Substitutions in a minibinder against an HNH domain-containing protein

The target is an HNH domain-containing protein from Hyphomicrobiales, possibly a single domain of it.

Target sequence: MCQMNNSNKLTKLRTVQAKKQNWRCFYCGFQMWDGDPTLFSERYHLPVRSLNRFRCTAEHLKPRMDGGEDRPENLVAACKFCNQTRHRMGKVLSPATYQRHVRNRITAWKWHPLACHHLLK

Starting binder sequence: DNEEALAFFEEFREQNPEFFSAFAKDDPARGVAQLAAYVAGRRPIPEEQQRALLDYIRFAVRGDDDDDDNEDLLRRAERLFRRAR

Modelled complex:
């Protein structure tokens, strides 16, 4: 409600971006899910216990610290794995540079498990 | 190589929907049992195909929950192929 207005707004904006992206992660291009993972698990024949990595999250193109805003033009939808991995890196790459990094790792078969690659279609 | 493993995995998924349905329905014991039956009725599976199936099971069993007792199922699945080699 009152204290949660910004997170509710952010989730709605994230969902708008995910829909524009056809529910594909901005960085890796893999399909993402939101809400109940059961339908995603059944549709893509993936183990329900292991789907958290593909959960849809919000990401700011321009960080808030640099003046980035919670606006559609500054938000993309990214899967949890791509989002978390970017923040674990010792140097946080720009979105464009990170996207190239992720795509290179996918081409090398070193990003997501092999069993998940049908999500890239 | 990974392309051959992916092609095998796509065909295996098409031919063995019950295996994958077990993990999608959170019934990994049934999934491992399906694999055991598949292995028992056949000649030894090529090593790349074994690796693809084991990687899937490791992915499926370990998930996001480290204190799940599915580690016994993982050891059973690994044993299905280790004795063949």
């Amino acid at each position: 409600m009152c204290q949660m207005n910004n997170s509710n707004k952010l989730t709605k904006l994230r969902t708008v971006q995910a829909k524009k992206q056809n529910w594909r992660c901005f960085y890796c291009g893999f399909q993402m899910w939101d809400g109940d993972p059961t339908l995603f698990s059944e549709r893509y024949h993936l183990p329900v216990r292991s789907l958290n990595r593909f959960r849809c999250t919000a990401e700011h193109l321009k960080p808030r610290m640099d003046g980035g805003e919670d606006r559609p033009e500054n938000l993309v939808a990214a899967c949890k794995f791509c989002n978390q991995t970017r923040h674990r890196m010792g140097k946080v790459l720009s979105p464009a540079t990170y996207q190239r990094h992720v795509r290179n790792r996918i081409t090398a078969w070193k990003w997501h498990p092999l069993a998940c690659h049908h999500l890239l279609k | 190589d990974n392309e051959e493993a992916l092609a095998f995995f796509e065909e295996f998924r098409e031919q063995n929907p019950e295996f994958f349905s077990a993990f999608a329905k959170d019934d990994p014991a049934r999934g491992v049992a399906q694999l055991a039956a598949y292995v028992a009725g056949r000649r030894p599976i090529p090593e790349e195909q074994q690796r693809a199936l084991l990687d899937y099971i490791r992915f499926a069993v370990r998930g996001d929950d480290d204190d799940d007792d599915n580690e016994d199922l993982l050891r059973r699945a690994e044993r299905l192929f280790r004795r063949a080699r």

All structures and binding effects described here come from prediction, not measurement.

Step 1. Versus the starting design, F23Y is predicted to bind far worse. The binder's Phe23, in helix 2, rests against target Pro47 and shares a backbone hydrogen bond with target Val48. With tyrosine, no reliable complex emerges, which suggests that the site has no room or partner for an added hydroxyl. The starting sequence remains the working design.

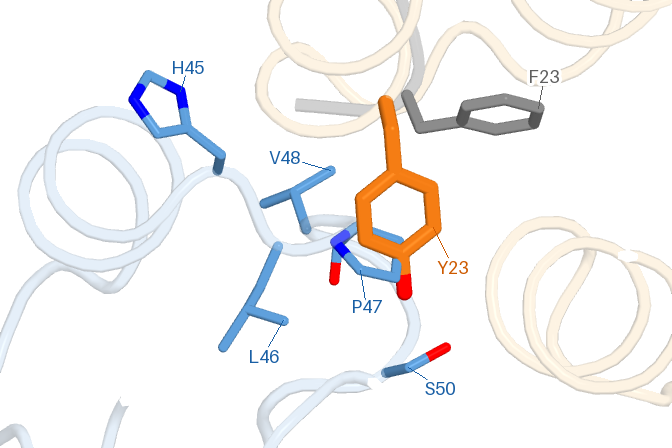
F23Y near target Pro47 and Val48, with the old side chain gray, the new one orange and target residues blue. Each close-up shows one of several predicted models, with close polar atoms joined by dashes; the discussion ignores those that don't recur across predictions.

Step 2. Computationally, the binder carrying F59M binds more favorably than the working design. Methionine in helix 4 keeps the ring's contacts with target Pro47, Ser50, Arg53, Pro113 and Cys116, though the backbone hydrogen bond to Ser50 disappears. Elsewhere, binder Ala52 meets target Leu114 and the backbone of binder Val61 bonds to target Arg49, while binder Arg13 leaves target His45. A flexible hydrophobic chain may fit this site more easily than a rigid ring. F59M is carried forward.

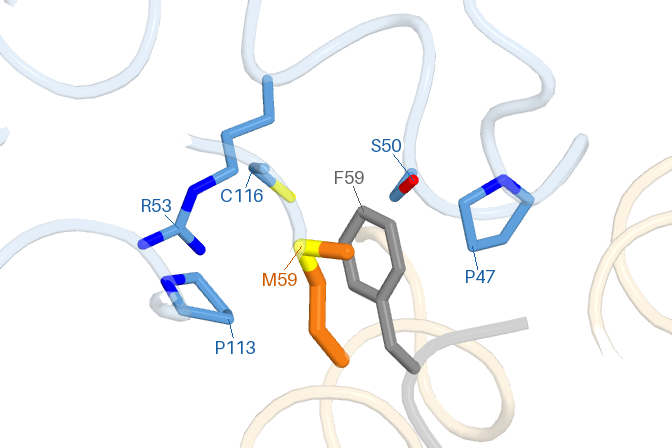
F59M among target Pro47, Ser50, Arg53, Pro113 and Cys116.

Step 3. F9L, F20E and V61R together render the binder far less sticky toward the target in the prediction. Beforehand, binder Phe9 lies against target Leu114 and Ala115, binder Phe20 grazes target His45, and binder Val61 bonds to target Arg49. The variant has no dependable binding mode. Lost aromatic surface or a new positive charge near Arg49 could be responsible, and all three substitutions are dropped.

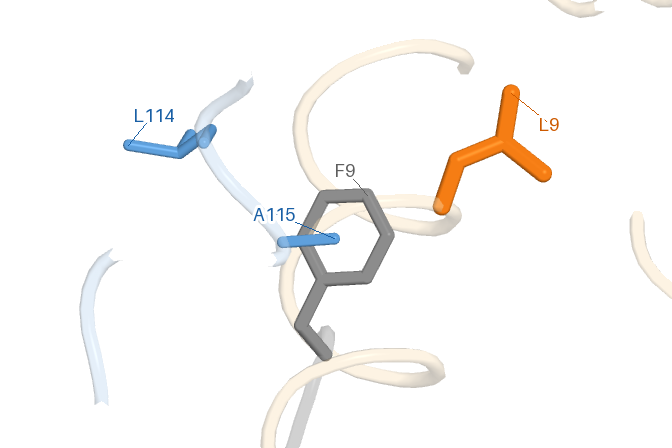
F9L beside target Leu114 and Ala115.

Step 4. Versus the working design, the combination of A24R, D55S and F81L is predicted to bind better. Binder Ala24 only brushes target residues 46 to 48, whereas arginine reaches target Ser41. Binder Asp55 skims target Pro113, whereas serine hydrogen-bonds to the backbone of target Leu114 and Ala115. Binder position 81 makes no lasting contact either way. Binder Arg13 and Tyr56 engage target His45, while Arg13 loses its bond to Ala115, and binder Phe9 and Ala52 ease away from Leu114. The credit cannot be divided, and all three enter the working design.

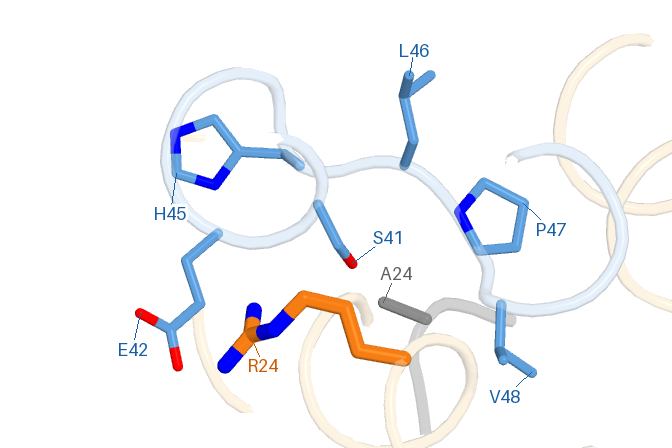
A24R near target Ser41, Glu42, Leu46, Pro47 and Val48.

Step 5. Computationally, the binder carrying L6Q, A60H and D67S binds much less favorably than the working design. Binder Leu6 nestles against target Trp109, Leu114 and His117, binder Ala60 sits on target Pro47, and binder Asp67 lies at the fringe of target Arg49. The variant cannot be placed with confidence. A polar amide on a largely hydrophobic patch and crowding at Pro47 are both plausible causes. None of the three is kept.

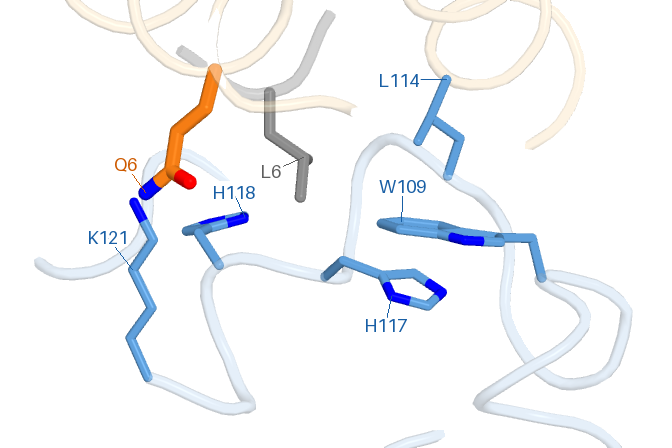
L6Q facing target Trp109, Leu114 and His117.

Step 6. A60D, G63Y and D67E make the modelled binder far less sticky, leaving its position on the target uncertain. Aspartate puts a charge where binder Ala60 meets the nonpolar ring of target Pro47, and the other two enlarge binder loop residues that just reach target Arg49. This step and the previous one both alter positions 60 and 67, so neither position is singled out. The set is discarded.

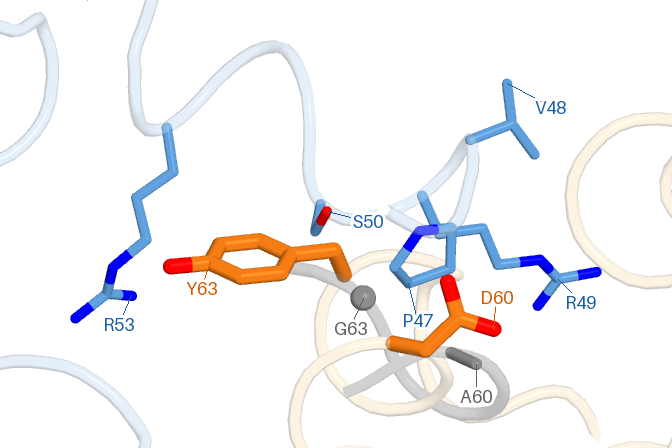
G63Y and A60D near target Pro47, Arg49 and Ser50.

Step 7. Versus the working design, L6F is predicted to bind about equally well. Phenylalanine retains the leucine's contacts with target Trp109, Leu114 and His117 and adds His118. Binder Arg13 gains a hydrogen bond to His118, while binder Tyr56 loses its bond to the target His45 backbone. The patch appears to accept either hydrophobic residue, without rewarding the larger one. Leu6 stays.

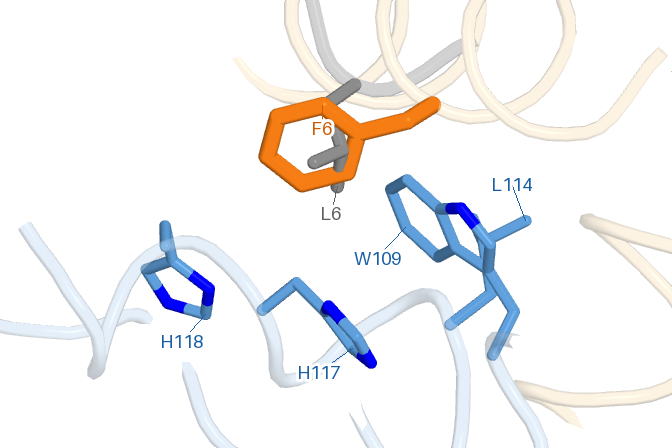
L6F against target Trp109, Leu114, His117 and His118.

Step 8. Computationally, the binder carrying S55L compares very unfavorably with the working design and finds no well-defined pose. Binder Ser55 sits close enough to hydrogen-bond with the backbone of target Leu114 and Ala115. Leucine cannot make those side-chain bonds and, probably more important, needs much more room against the target loop. Serine is retained.

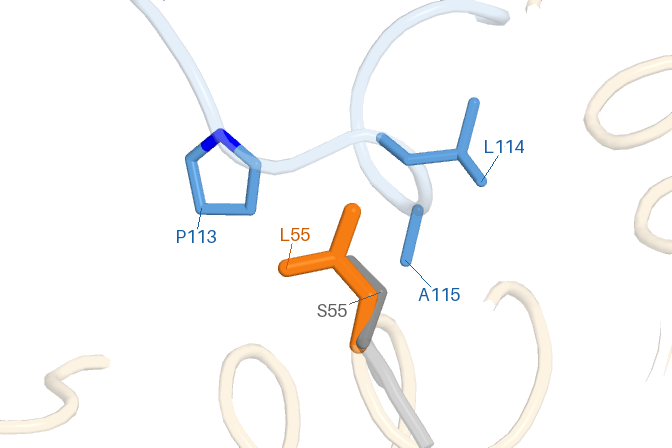
S55L beside target Pro113, Leu114 and Ala115.

Step 9. N2P, E10A and R30A leave the binder less sticky in the prediction. Binder Asn2 contacts target Trp109 and Leu114, but proline keeps only Trp109. Alanine at binder position 10 gives up the salt bridge to target Lys121, and binder position 30 stays clear of the target. Binder Ala52 regains contact with Leu114. The missing salt bridge is a reasonable suspect, though it is not tested alone. The working design is unchanged.

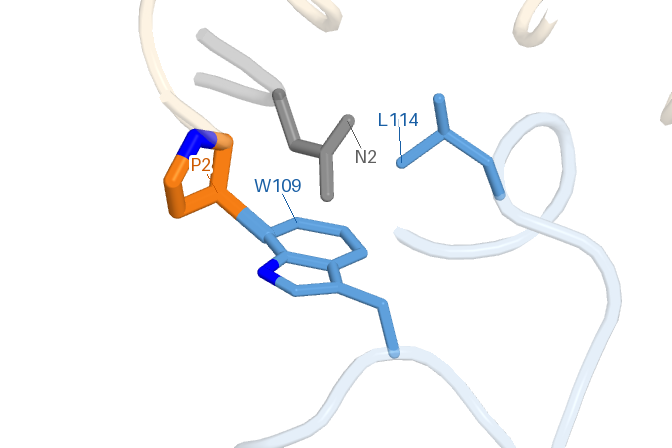
N2P next to target Trp109 and Leu114.

Step 10. Versus the working design, Y56V with N70T is predicted to bind far worse, with no trustworthy complex. Binder Tyr56 spans target Pro47 and Ala115 and hydrogen-bonds to the backbone of target His45, a reach that valine lacks. Binder Asn70 has only a glancing contact with target Arg49, so the tyrosine seems the likelier loss. Both substitutions are set aside.

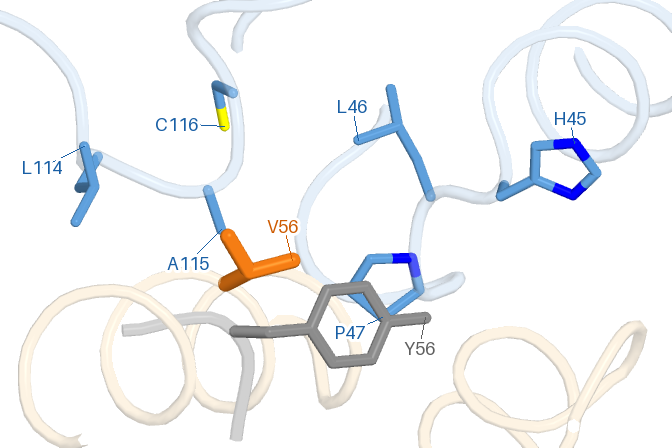
Y56V near target His45, Pro47 and Ala115.

Step 11. Computationally, the binder carrying D26Y binds far less favorably than the working design. Binder Asp26, in a loop, leans on target Val48 and forms a salt bridge with target Arg49. Tyrosine removes the charge and adds bulk, and the binder no longer docks convincingly. The site appears to favor a compact acidic residue, and Asp26 remains.

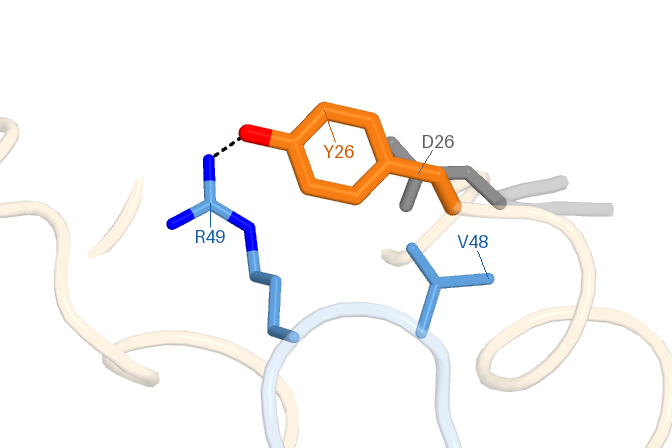
D26Y beside target Val48 and Arg49.

Step 12. R24K and Y56D render the modelled binder far less sticky, with no clear binding mode. Lysine preserves the charge of binder Arg24, which lies against target Ser41. Aspartate is the more drastic change, replacing the binder ring that covers target Pro47 and Ala115 with a short, charged group. Together with step 10, this points toward Tyr56, although neither variant isolates it. The pair is rejected.

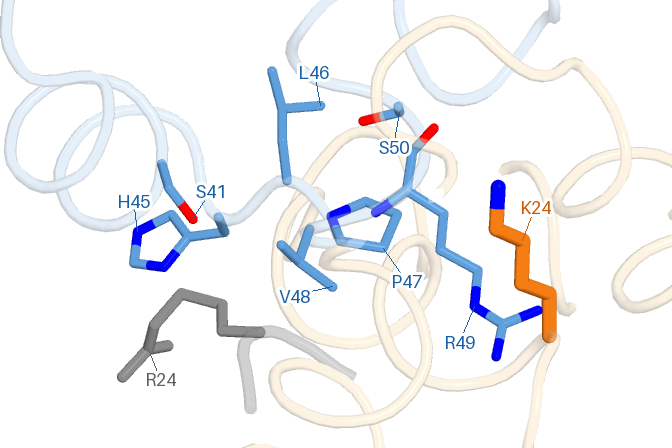
R24K near target Ser41, Pro47 and Val48.

Step 13. Versus the working design, F20H is predicted to bind far worse. Binder Phe20, in helix 2, now rests against target His45. Histidine is smaller and more polar, and the variant yields no reliable pose. That contact alone hardly explains so large an effect, and the phenyl ring may also support the binder's fold. Phe20 is kept.

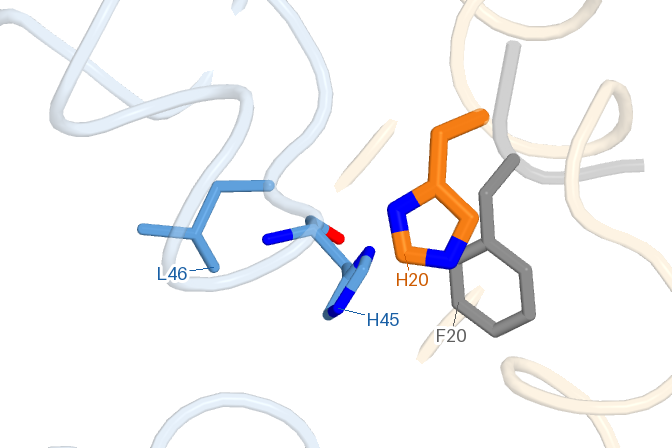
F20H beside target His45 and Leu46.

Step 14. Computationally, the binder carrying E10N, R13I and F23L binds much less favorably than the working design and cannot be confidently placed. Asparagine removes the charge that pairs binder Glu10 with target Lys121, isoleucine shortens binder Arg13 where it meets target His45, and leucine replaces the binder ring on target Pro47. Any of these could contribute, and none is carried forward.

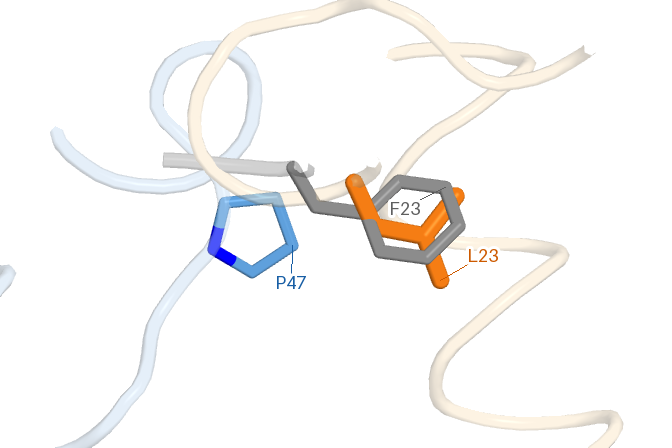
F23L next to target Pro47.

Step 15. F9Y makes the binder far less sticky in the prediction, and no dependable complex forms. Binder Phe9, in helix 1, lies against the small nonpolar side chain of target Ala115. As at position 23, a single hydroxyl is poorly tolerated, perhaps because it would be buried without a partner or would crowd neighboring helices. Phenylalanine stays.

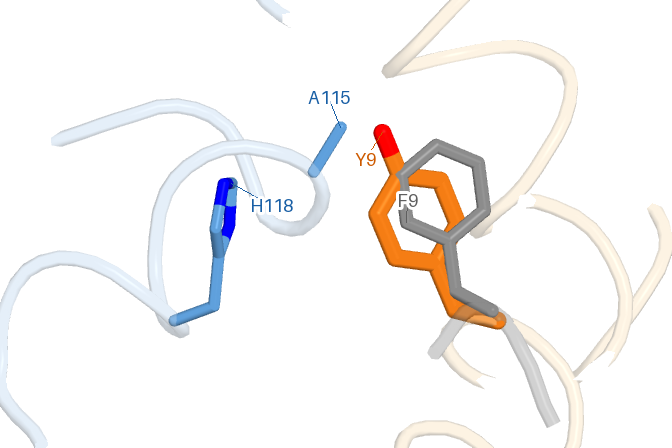
F9Y near target Ala115 and His118.

Step 16. Versus the working design, E48S with A52V is predicted to bind far better. Binder Ala52, in helix 4, only skims target Leu114 and Ala115, whereas valine settles against both. Binder position 48 has no lasting target contact as either glutamate or serine. Filling a small hydrophobic gap is the natural explanation, but an indirect contribution from E48S cannot be excluded. Both join the working design.

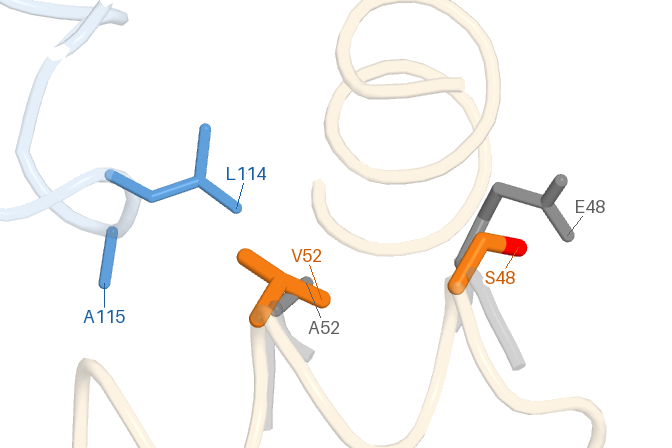
A52V and E48S, with target Leu114 and Ala115.

Step 17. Computationally, the binder carrying A5M and G63Q compares very unfavorably with the working design and has no well-defined pose. Binder Ala5 just reaches target Leu114, and binder Gly63 just reaches target Arg49. These faint contacts explain little. Methionine may be too large, or the loop may need glycine's backbone freedom, which would also fit step 6. Neither is adopted.

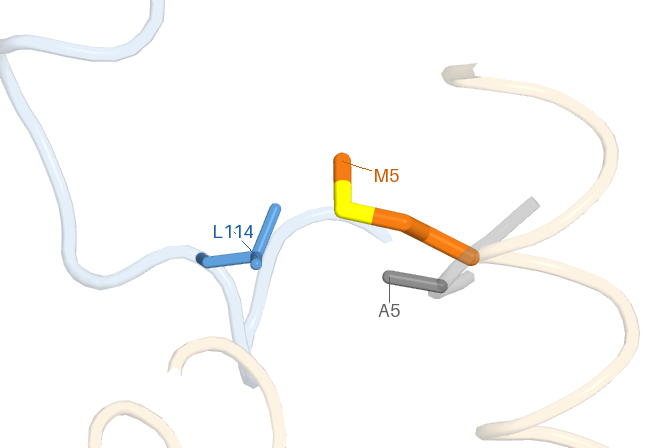
A5M beside target Leu114.

Step 18. A5S, S55A and A60G leave the modelled binder about as sticky as before. Binder position 5 still grazes target Leu114. Binder Ala55 gives up the serine's hydrogen bonds to target Leu114 and Ala115, and binder Gly60 loosens the contact with target Pro47. Elsewhere, binder Asp26 closes on target Arg49 and binder Met59 on Ala115, while binder Arg13 leaves target His118. Read alongside step 8, this suggests that small size matters more than hydrogen bonding at position 55. The working design stands.

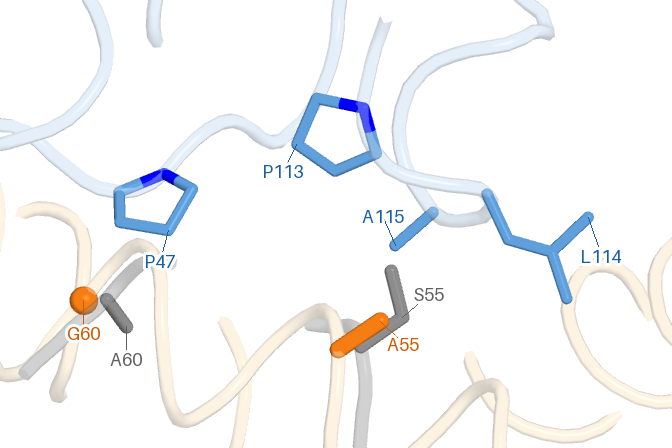
S55A and A60G near target Pro47, Pro113, Leu114 and Ala115.

The best design overall is that of step 16. It carries A24R, E48S, A52V, D55S, F59M and F81L, has a confidently modelled interface, and is predicted to bind far better than the start.

Final binder sequence: DNEEALAFFEEFREQNPEFFSAFRKDDPARGVAQLAAYVAGRRPIPESQQRVLLSYIRMAVRGDDDDDDNEDLLRRAERLLRRAR

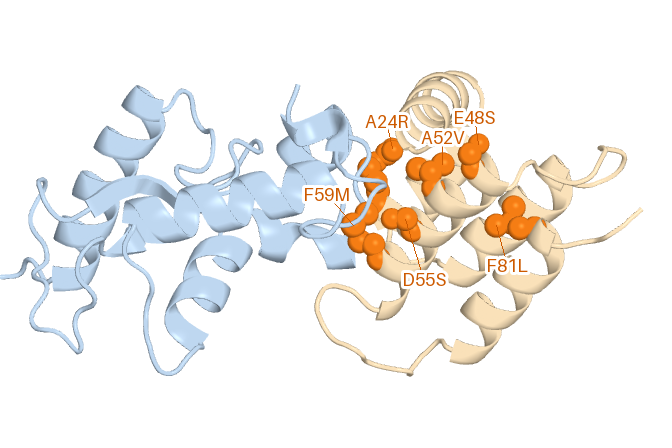
The final complex, with the target pale blue, the binder pale orange and side chains that differ from the start as orange spheres.

The predictions favor a binder that covers two stretches of the target, His45 to Ser50 and Pro113 to His118, with closely fitted, mostly hydrophobic side chains. Binder helix 4 bridges them. Methionine is preferred to phenylalanine at position 59, and, on the evidence of combined substitutions, tyrosine suits 56, valine suits 52 and small residues suit 55 and 60. The flanking helices favor phenylalanine at 9, 20 and 23, and leucine or phenylalanine at 6, facing target Trp109 and Leu114.

Around this core, the favored design pairs acidic residues with the target's basic ones: binder Asp26 with Arg49, Glu10 with Lys121 and Asp64 with Arg53, the last never varied. Binder Arg13 lies against target His45 and His118, and Arg24 against Ser41 and Glu42.

The predictions most clearly disfavor tyrosine at binder positions 9, 23 and 26, histidine at 20 and leucine at 55. With less certainty, they also argue against shortening Tyr56, neutralizing Glu10, enlarging Ala60 or replacing Gly63.